# An Antibody Fv against a Bacterial Endonuclease Domain-Containing Protein

The target is an endonuclease domain-containing protein from *Flaviaesturariibacter amylovorans*.

Target sequence: MEQNLEFYHYQQALSGNYAVLKQYAQRMRAAPTPAEALLWGYLRGSRQQGLHFRRQHVMYGYIVDFICLTRWLIVELDGGIHNRPDQQAWDAQRTLKLEAKGYQVLRYPNEAVFAAPWKVTTEIVAAALARPHRPLKGDQP

Starting antibody Fv, with each chain numbered sequentially: VH: EVQLQQSGAELVKPGASVKLSCTASGFNFRIFFMHWVKQRPEQGLEWIGRILPLIGLTKYDPKFQGKATITADTSSNSAYLQLSSLTSEDTAVYYCSRSGYSGFLLYWGQGTLVTVSA VL: DIQMTQSPSSLSASLGGKVTITCKASQDISNELAWYQHKPGKGPRLLIHYASRLQPGIPSRFSGSGSGRDYSFSISNLEPEDIATYYCLQNYTGSTFGGGTKLEIK

Backbone model:
Amino acid sequence: MEQNLEFYHYQQALSGNYAVLKQYAQRMRAAPTPAEALLWGYLRGSRQQGLHFRRQHVMYGYIVDFICLTRWLIVELDGGIHNRPDQQAWDAQRTLKLEAKGYQVLRYPNEAVFAAPWKVTTEIVAAALARPHRPLKGDQP
Amino acid sequence: EVQLQQSGAELVKPGASVKLSCTASGFNFRIFFMHWVKQRPEQGLEWIGRILPLIGLTKYDPKFQGKATITADTSSNSAYLQLSSLTSEDTAVYYCSRSGYSGFLLYWGQGTLVTVSA
Amino acid sequence: DIQMTQSPSSLSASLGGKVTITCKASQDISNELAWYQHKPGKGPRLLIHYASRLQPGIPSRFSGSGSGRDYSFSISNLEPEDIATYYCLQNYTGSTFGGGTKLEIK
Repeated sequence: MEQNLEFYHYQQALSGNYAVLKQYAQRMRAAPTPAEALLWGYLRGSRQQGLHFRRQHVMYGYIVDFICLTRWLIVELDGGIHNRPDQQAWDAQRTLKLEAKGYQVLRYPNEAVFAAPWKVTTEIVAAALARPHRPLKGDQP
Repeated sequence: EVQLQQSGAELVKPGASVKLSCTASGFNFRIFFMHWVKQRPEQGLEWIGRILPLIGLTKYDPKFQGKATITADTSSNSAYLQLSSLTSEDTAVYYCSRSGYSGFLLYWGQGTLVTVSA
Repeated sequence: DIQMTQSPSSLSASLGGKVTITCKASQDISNELAWYQHKPGKGPRLLIHYASRLQPGIPSRFSGSGSGRDYSFSISNLEPEDIATYYCLQNYTGSTFGGGTKLEIK
């Protein structure tokens, strides 16, 4: 969890360097936090009503925890670091940028995922299905 | 195929402890809640508690706090129920169960009879 | 801690008939309620989840309804294999079974 804080600071410093962010995203996929591994177990393989989620996805100079590209939905898992004023400001600016691009951002504390991952996934699926559908690049007819 | 195989029947004396096992196969053991349920003929089904093996997180019905201890071993894909200070009230069939993706208890073991007799 | 009050505790009905069982939760459980069938010598069988959703492979003569704190379960066109004890289970916080309803067919 402390590695995620160091990563957020690095992400602020290296925003816009796609090749470096791709390498960090690969490492994060290889070593997920327990909450990420749990939620991914519920989301992967299109097992939530056929919705396709990706994890540790690089976009607009950021790495997002989970994304459903076709539904314009991002899901972020938060440890306790989000109570710090500097981290809260960074998160708010990041959220505004992603929302300006047309995405909805949902945030869940790790504790909520551990307590009832099915409730979290039900909320994520409901939010995703309420979003306009778009085809992925390469999924066009 | 999801399978839950429970340990065999136990005959134990009052005051002793017993540890029951439930060995899982056919799914990622670490990320599904494993539950224990007590069944007595006249008392019906009672939820004892659950564990998330990934992080060892447990939750118990208040009636079983101090009586039951639930553990899991991810290396053997096994969940355990330990019952302490046994009395005749602990004579029951004990089931393990795995939650489905909806959170409800979906897959069940065959049950383990525990008999507490002087 | 959520208490589940299930009624009645026992039922006797005729083949081809209909029975209804109720469960009342001590608080709003937002449809996080399931119905189980339990026969001697077997583990419980999930019939209905999320108050009204029929589990795959379960006959449509089983049904569930309700919301908030008040939930109902019905079996129509009773068959001999329906002799069992039926339980509701809340899954909103922890899990809690109702007291059970023993169904007999005369």

The structures are models, and every effect on binding was predicted by scoring those modelled interfaces, not measured.

## 1. Heavy Ile55Met with light Asn91Arg

This variant pairs heavy Ile55Met, in CDR-H2, with light Asn91Arg, in CDR-L3. Together the edits are predicted to be harmful, so the template stays as it was. Met55 keeps the hydrophobic contacts that Ile55 makes with target Pro34 and Phe114. Arg91 rests against target Trp118, where Asn91 makes only marginal contact with Trp118 and Lys119. The losses lie elsewhere: heavy Arg50 no longer hydrogen-bonds to the backbone of target Ala115, heavy Leu54 leaves target Leu38, and the backbone of light Tyr92 gives up its hydrogen bond to target Lys119. These losses probably outweigh the new contact with Trp118, though the pair leaves the blame unassigned.

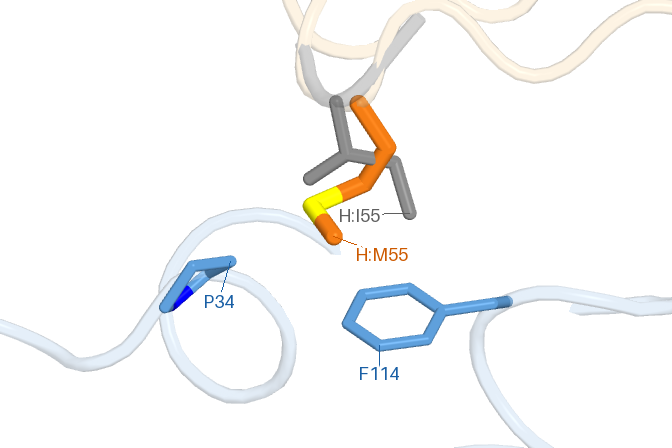
Close-up of heavy Ile55Met near target Pro34 and Phe114, with the old side chain gray, the new one orange and the target blue. Each close-up shows one of several predicted models, with close polar atoms joined by dashes; the text follows the consensus of the predictions, so the two can differ.

## 2. Heavy Leu54Phe with heavy Tyr101Ile

Here heavy Leu54Phe, in CDR-H2, joins heavy Tyr101Ile, in CDR-H3. The pair is predicted to diminish binding strongly, and the template is kept. In the template, Leu54 sits against target Pro34 and Leu38, while Tyr101 covers target Tyr42 and Arg47 and hydrogen-bonds to Arg47. The variant's modelled interface is too uncertain for its new contacts to be read. Phe is bulkier than Leu, and Ile lacks the ring and hydroxyl of Tyr; either change may be poorly tolerated, but this variant cannot separate them.

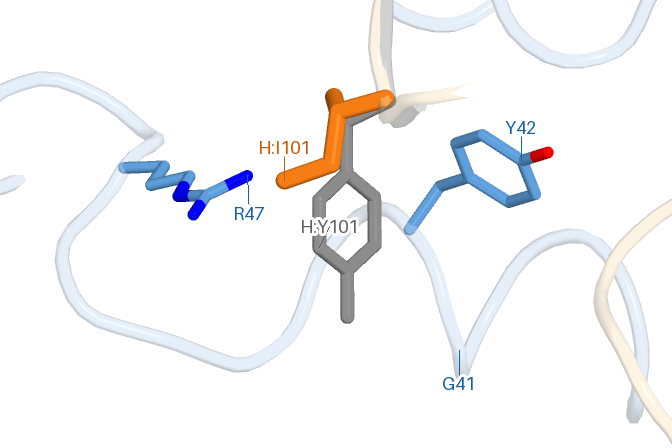
Close-up of heavy Tyr101Ile near target Gly41, Tyr42 and Arg47.

## 3. Heavy Met34Leu with heavy Tyr101His

The edits are heavy Met34Leu, in CDR-H1, and heavy Tyr101His, in CDR-H3. Predicted binding is weaker, and the template does not change. Residue 34 has no steady contact with the target either before or after the edit. His101 still lies against target Tyr42 and Arg47, but the hydrogen bond to Arg47 is gone, and so is the contact between heavy Leu54 and target Leu38. One plausible reason is that the smaller, more polar ring of His is a poorer packing partner here than the ring of Tyr.

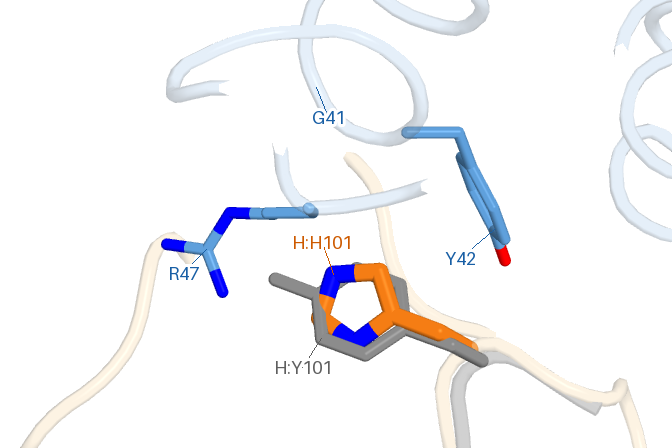
Close-up of heavy Tyr101His near target Gly41, Tyr42 and Arg47.

## 4. Heavy Leu54Phe with light Asn91Ile

Heavy Leu54Phe returns, now beside light Asn91Ile in CDR-L3. The combination is expected to reduce affinity greatly, so the template stands. Leu54 bridges target Pro34 and Leu38 in the template, and Asn91 only grazes target Trp118 and Lys119. Again the modelled interface is not reliable enough to show what replaces those contacts. Phe54 now appears in two strongly unfavorable variants with different partners, which makes its extra bulk a reasonable suspect, though not a proven one.

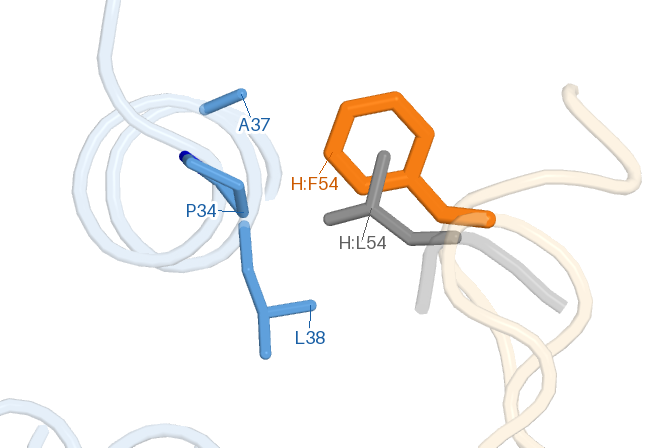
Close-up of heavy Leu54Phe near target Pro34, Ala37 and Leu38.

## 5. Heavy Phe33His with heavy Leu54Ile

This variant combines heavy Phe33His, in CDR-H1, with heavy Leu54Ile, in CDR-H2. It is predicted to be helpful, and both edits enter the template. Phe33 lies against target Pro117 and Trp118. His33 keeps both contacts, and its side chain adds a hydrogen bond to the backbone of target Phe114. Ile54 holds on to target Pro34 but gives up Leu38. The likeliest gain is at position 33, where a ring that is both flat and polar can pack and hydrogen-bond at once, although the edits are not tested apart.

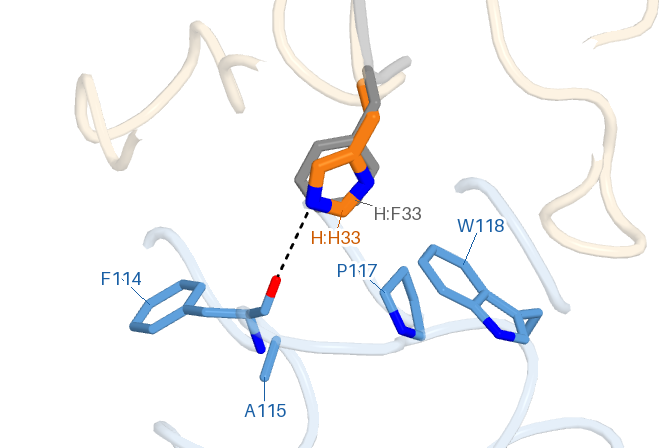
Close-up of heavy Phe33His near target Phe114, Ala115, Pro117 and Trp118.

## 6. Heavy Ile54Val with heavy Ile55Val

Two neighbors in CDR-H2 are trimmed together: heavy Ile54Val and heavy Ile55Val. The change is computed to be unfavorable, and the template keeps both Ile residues. The contact partners are the same as before: residue 54 touches target Pro34, and residue 55 touches target Pro34 and Phe114. Val is smaller than Ile, so the likely cost is less buried hydrophobic surface within the same contacts. How that cost divides between the two positions is unknown.

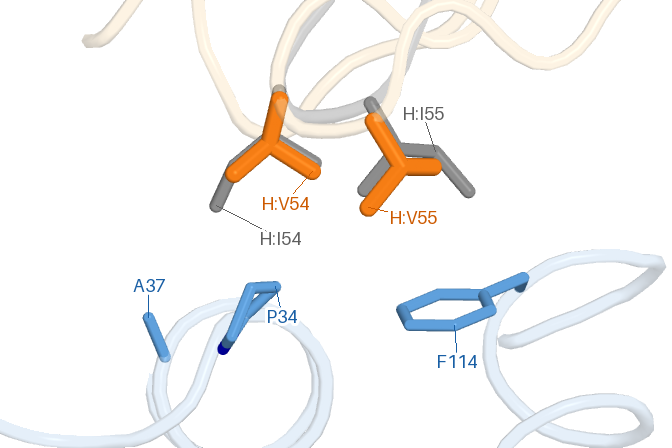
Close-up of heavy Ile54Val and heavy Ile55Val near target Pro34, Ala37 and Phe114.

## 7. Heavy His33Tyr with light Tyr92Phe

The edits are heavy His33Tyr, in CDR-H1, and light Tyr92Phe, in CDR-L3. Binding is predicted to drop sharply, and the template is retained. His33 had hydrogen-bonded to the backbone of target Phe114 while lying against Pro117 and Trp118; Tyr33 has no steady partner on the target. Phe92 loses the backbone hydrogen bond to target Lys119, and heavy Arg50 loses its bond to the backbone of Ala115. The whole binder shifts in the model, perhaps because Tyr is larger than His and does not fit the same space.

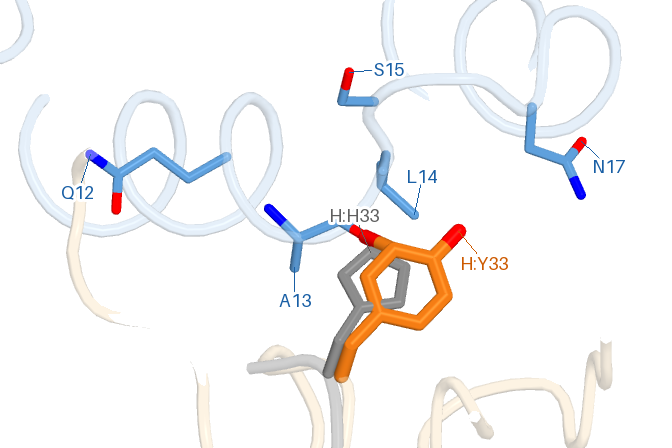
Close-up of heavy His33Tyr, with the old binder laid onto the new pose, near target Gln12, Ala13, Leu14, Ser15 and Asn17.

## 8. Heavy Tyr101Phe with light Asn91Ile

Heavy Tyr101Phe, in CDR-H3, is joined by light Asn91Ile, in CDR-L3. The pair is predicted to boost binding, and the template now carries both. Phe101 loses the hydroxyl of Tyr and with it the hydrogen bond to target Arg47, yet its ring still covers Tyr42 and Arg47. Ile91 settles against target Trp118, which Asn91 hardly reached. A hydrophobic side chain probably suits the Trp118 surface better than a polar one, but the share owed to each edit is unresolved.

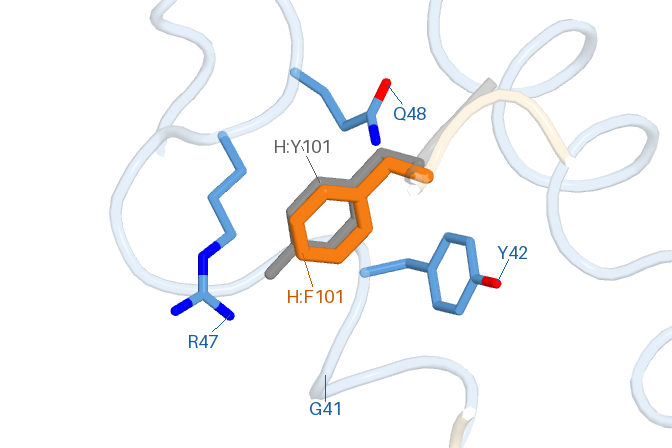
Close-up of heavy Tyr101Phe near target Gly41, Tyr42, Arg47 and Gln48.

## 9. Heavy Phe101Asp with light Glu32Tyr

This variant brings heavy Phe101Asp, in CDR-H3, together with light Glu32Tyr, in CDR-L1. It is predicted to be harmful, so neither edit is carried forward. Asp101 forms a salt bridge with target Arg47 but no longer packs against Tyr42. Tyr32 does the reverse, giving up Glu32's salt bridge with target Lys119 while extending its packing from Lys119 to Trp118. A plausible reading is that the charge pair at position 101 does not repay the lost aromatic packing, though Tyr32 may also contribute.

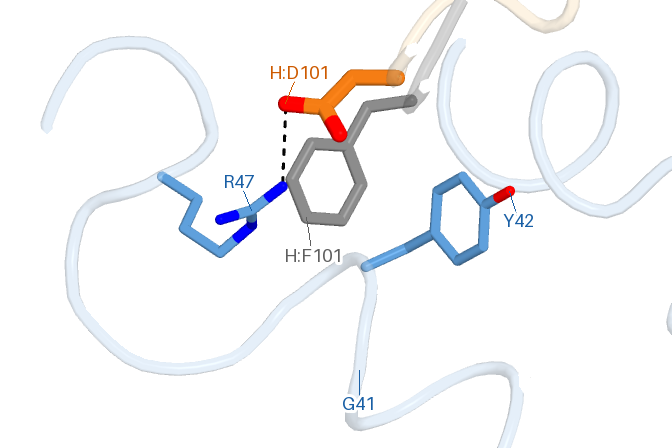
Close-up of heavy Phe101Asp near target Gly41, Tyr42 and Arg47.

## 10. Heavy His33Phe with light Ile91Asp

Heavy His33Phe restores the starting residue in CDR-H1, alongside light Ile91Asp in CDR-L3. The result is predicted to be strongly harmful, and the template is unchanged. Phe33 still lies against target Pro117 and Trp118, but the hydrogen bond to the backbone of Phe114 disappears. Asp91 makes only slight contact with Trp118, where Ile91 had packed. The large drop probably reflects losing a polar contact and a hydrophobic one together.

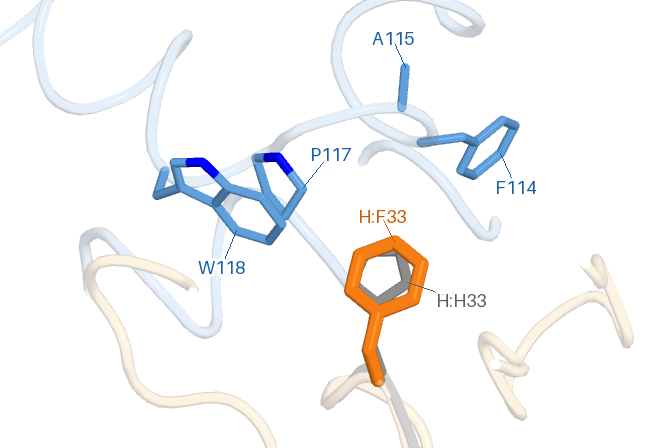
Close-up of heavy His33Phe near target Phe114, Ala115, Pro117 and Trp118.

## 11. Heavy Ile55Leu with heavy Gly103Ala

The edits are heavy Ile55Leu, in CDR-H2, and heavy Gly103Ala, in CDR-H3. Expected affinity falls steeply, and the template remains in place. Ile55 touches target Pro34 and Phe114, while Gly103 only skims Trp118. On paper both changes are small: Leu is an isomer of Ile, and Ala adds one methyl group to Gly. The variant's interface is not modelled with confidence, so the contacts do not explain the size of the drop.

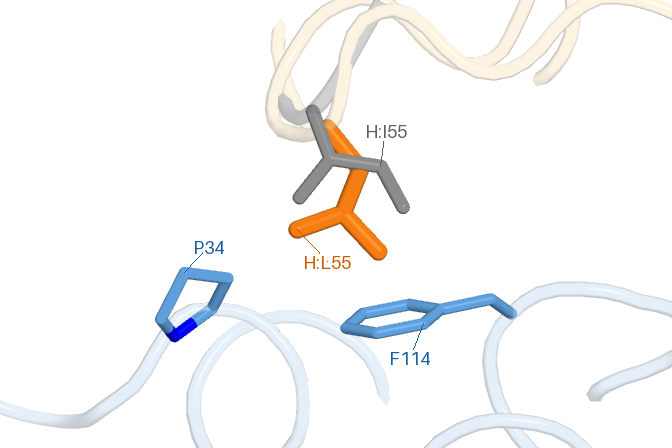
Close-up of heavy Ile55Leu, with the variant laid onto the earlier design's pose, near target Pro34 and Phe114.

## 12. Heavy Phe101Leu with heavy Gly103Gln

Two CDR-H3 edits come together: heavy Phe101Leu and heavy Gly103Gln. They are computed to be highly unfavorable, and the template is kept. Phe101 covers target Tyr42 and Arg47, and Gly103 sits at the edge of Trp118. No trustworthy arrangement emerges for either replacement. Leu lacks an aromatic ring and Gln is far larger than Gly, so either could disturb the loop, but the model does not show which does.

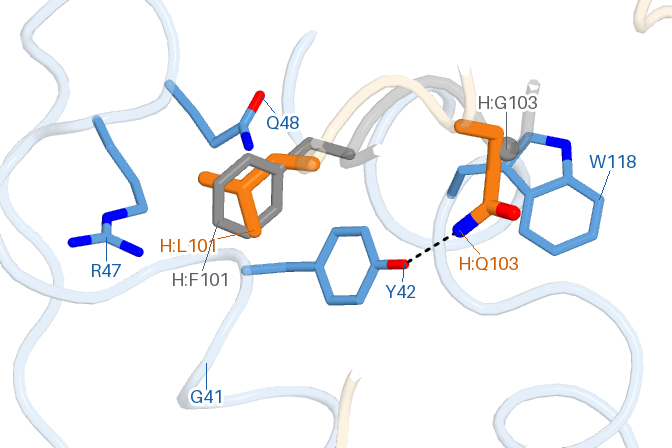
Close-up of heavy Phe101Leu and heavy Gly103Gln near target Gly41, Tyr42, Arg47, Gln48 and Trp118.

## 13. Light Glu32Trp with light Tyr92Arg

Both edits are in the light chain: Glu32Trp, in CDR-L1, and Tyr92Arg, in CDR-L3. Predicted binding is stronger, and the template takes up both. Trp32 gives up the salt bridge with target Lys119 but spreads over Trp118, Lys119 and Thr122. Arg92 keeps the backbone hydrogen bond to Lys119, though it places a like charge nearby. Heavy Leu57 also gains contact with target Phe114. The broad aromatic surface of Trp32 probably more than replaces the salt bridge; Arg92's own effect is unclear.

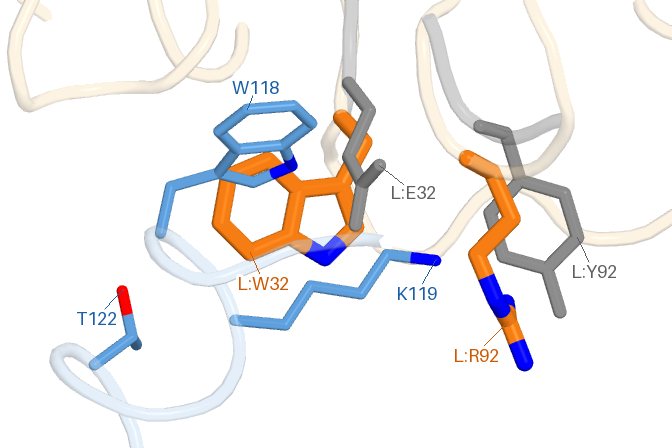
Close-up of light Glu32Trp and light Tyr92Arg near target Trp118, Lys119 and Thr122.

## 14. Heavy Leu105Ala with heavy Leu106Asp

The last pair, heavy Leu105Ala and heavy Leu106Asp, lies in CDR-H3. It is predicted to be harmless, leaving binding about the same, and the template keeps both Leu residues. Neither position has a steady target contact before or after the edits, which probably explains why even a new negative charge makes little difference.

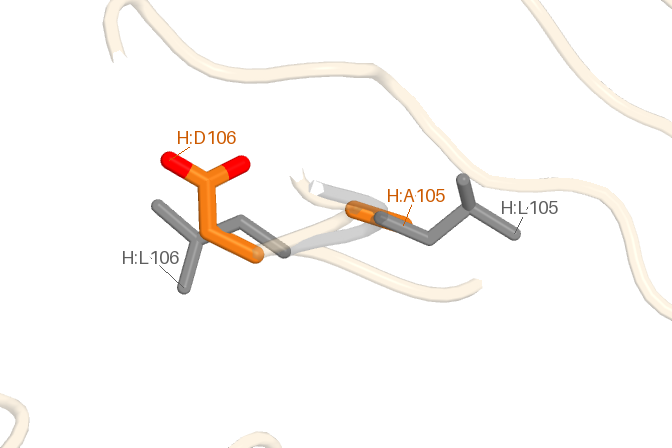
Close-up of heavy Leu105Ala and heavy Leu106Asp, with no target residue close enough to be drawn.

## The best design

The best design overall is the template reached with light Glu32Trp and Tyr92Arg. It also carries heavy Phe33His, Leu54Ile and Tyr101Phe, and light Asn91Ile. Its predicted binding is far stronger than that of the starting Fv, and its modelled interface is confident.

Final antibody Fv: VH: EVQLQQSGAELVKPGASVKLSCTASGFNFRIFHMHWVKQRPEQGLEWIGRILPIIGLTKYDPKFQGKATITADTSSNSAYLQLSSLTSEDTAVYYCSRSGFSGFLLYWGQGTLVTVSA VL: DIQMTQSPSSLSASLGGKVTITCKASQDISNWLAWYQHKPGKGPRLLIHYASRLQPGIPSRFSGSGSGRDYSFSISNLEPEDIATYYCLQIRTGSTFGGGTKLEIK

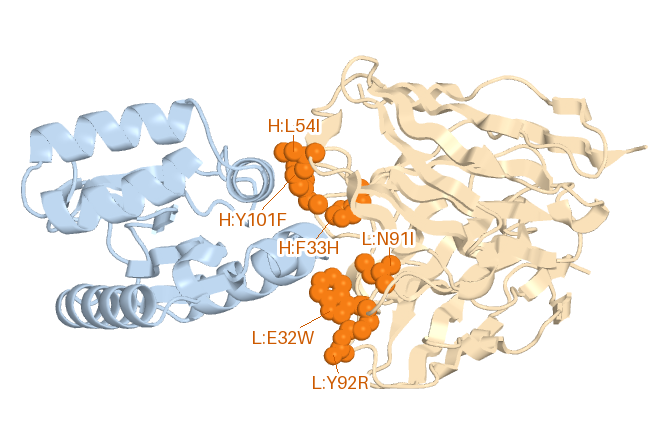
The whole final complex, with the target pale blue, the binder pale orange and the side chains that differ from the start shown as orange spheres.

## What this target wants from a binder

The predictions favor a mostly hydrophobic interface with a few well-placed hydrogen bonds. On the heavy chain, position 33 favors His, which packs on target Pro117 and Trp118 and hydrogen-bonds to the backbone of Phe114; variants with Phe or Tyr there fare much worse, though always with a second edit. Positions 54 and 55 favor Ile against target Pro34, with residue 55 also reaching Phe114. Phe at 54, Met or Leu at 55, and Val at both all appear in weaker variants.

Position 101 favors an aromatic, largely nonpolar ring over target Tyr42 and Arg47. Phe does well there without Tyr's hydrogen bond, while His, Asp, Ile and Leu all occur in losing pairs. Gly103 is best left alone, since both variants that replace it fall far behind, though neither tests it separately. Arg50 is worth preserving for its hydrogen bond to the backbone of Ala115.

On the light chain, position 32 favors a broad aromatic such as Trp across target Trp118, Lys119 and Thr122. Position 91 favors Ile against Trp118 over Arg or Asp, provided its partner edit is tolerated. At position 92, the backbone hydrogen bond to Lys119 seems to matter more than the side chain; Arg is accepted there, but its like charge is no proven advantage.

The general lesson is to fill the hydrophobic surface with side chains of the right size and not to expect a new salt bridge to make up for lost packing.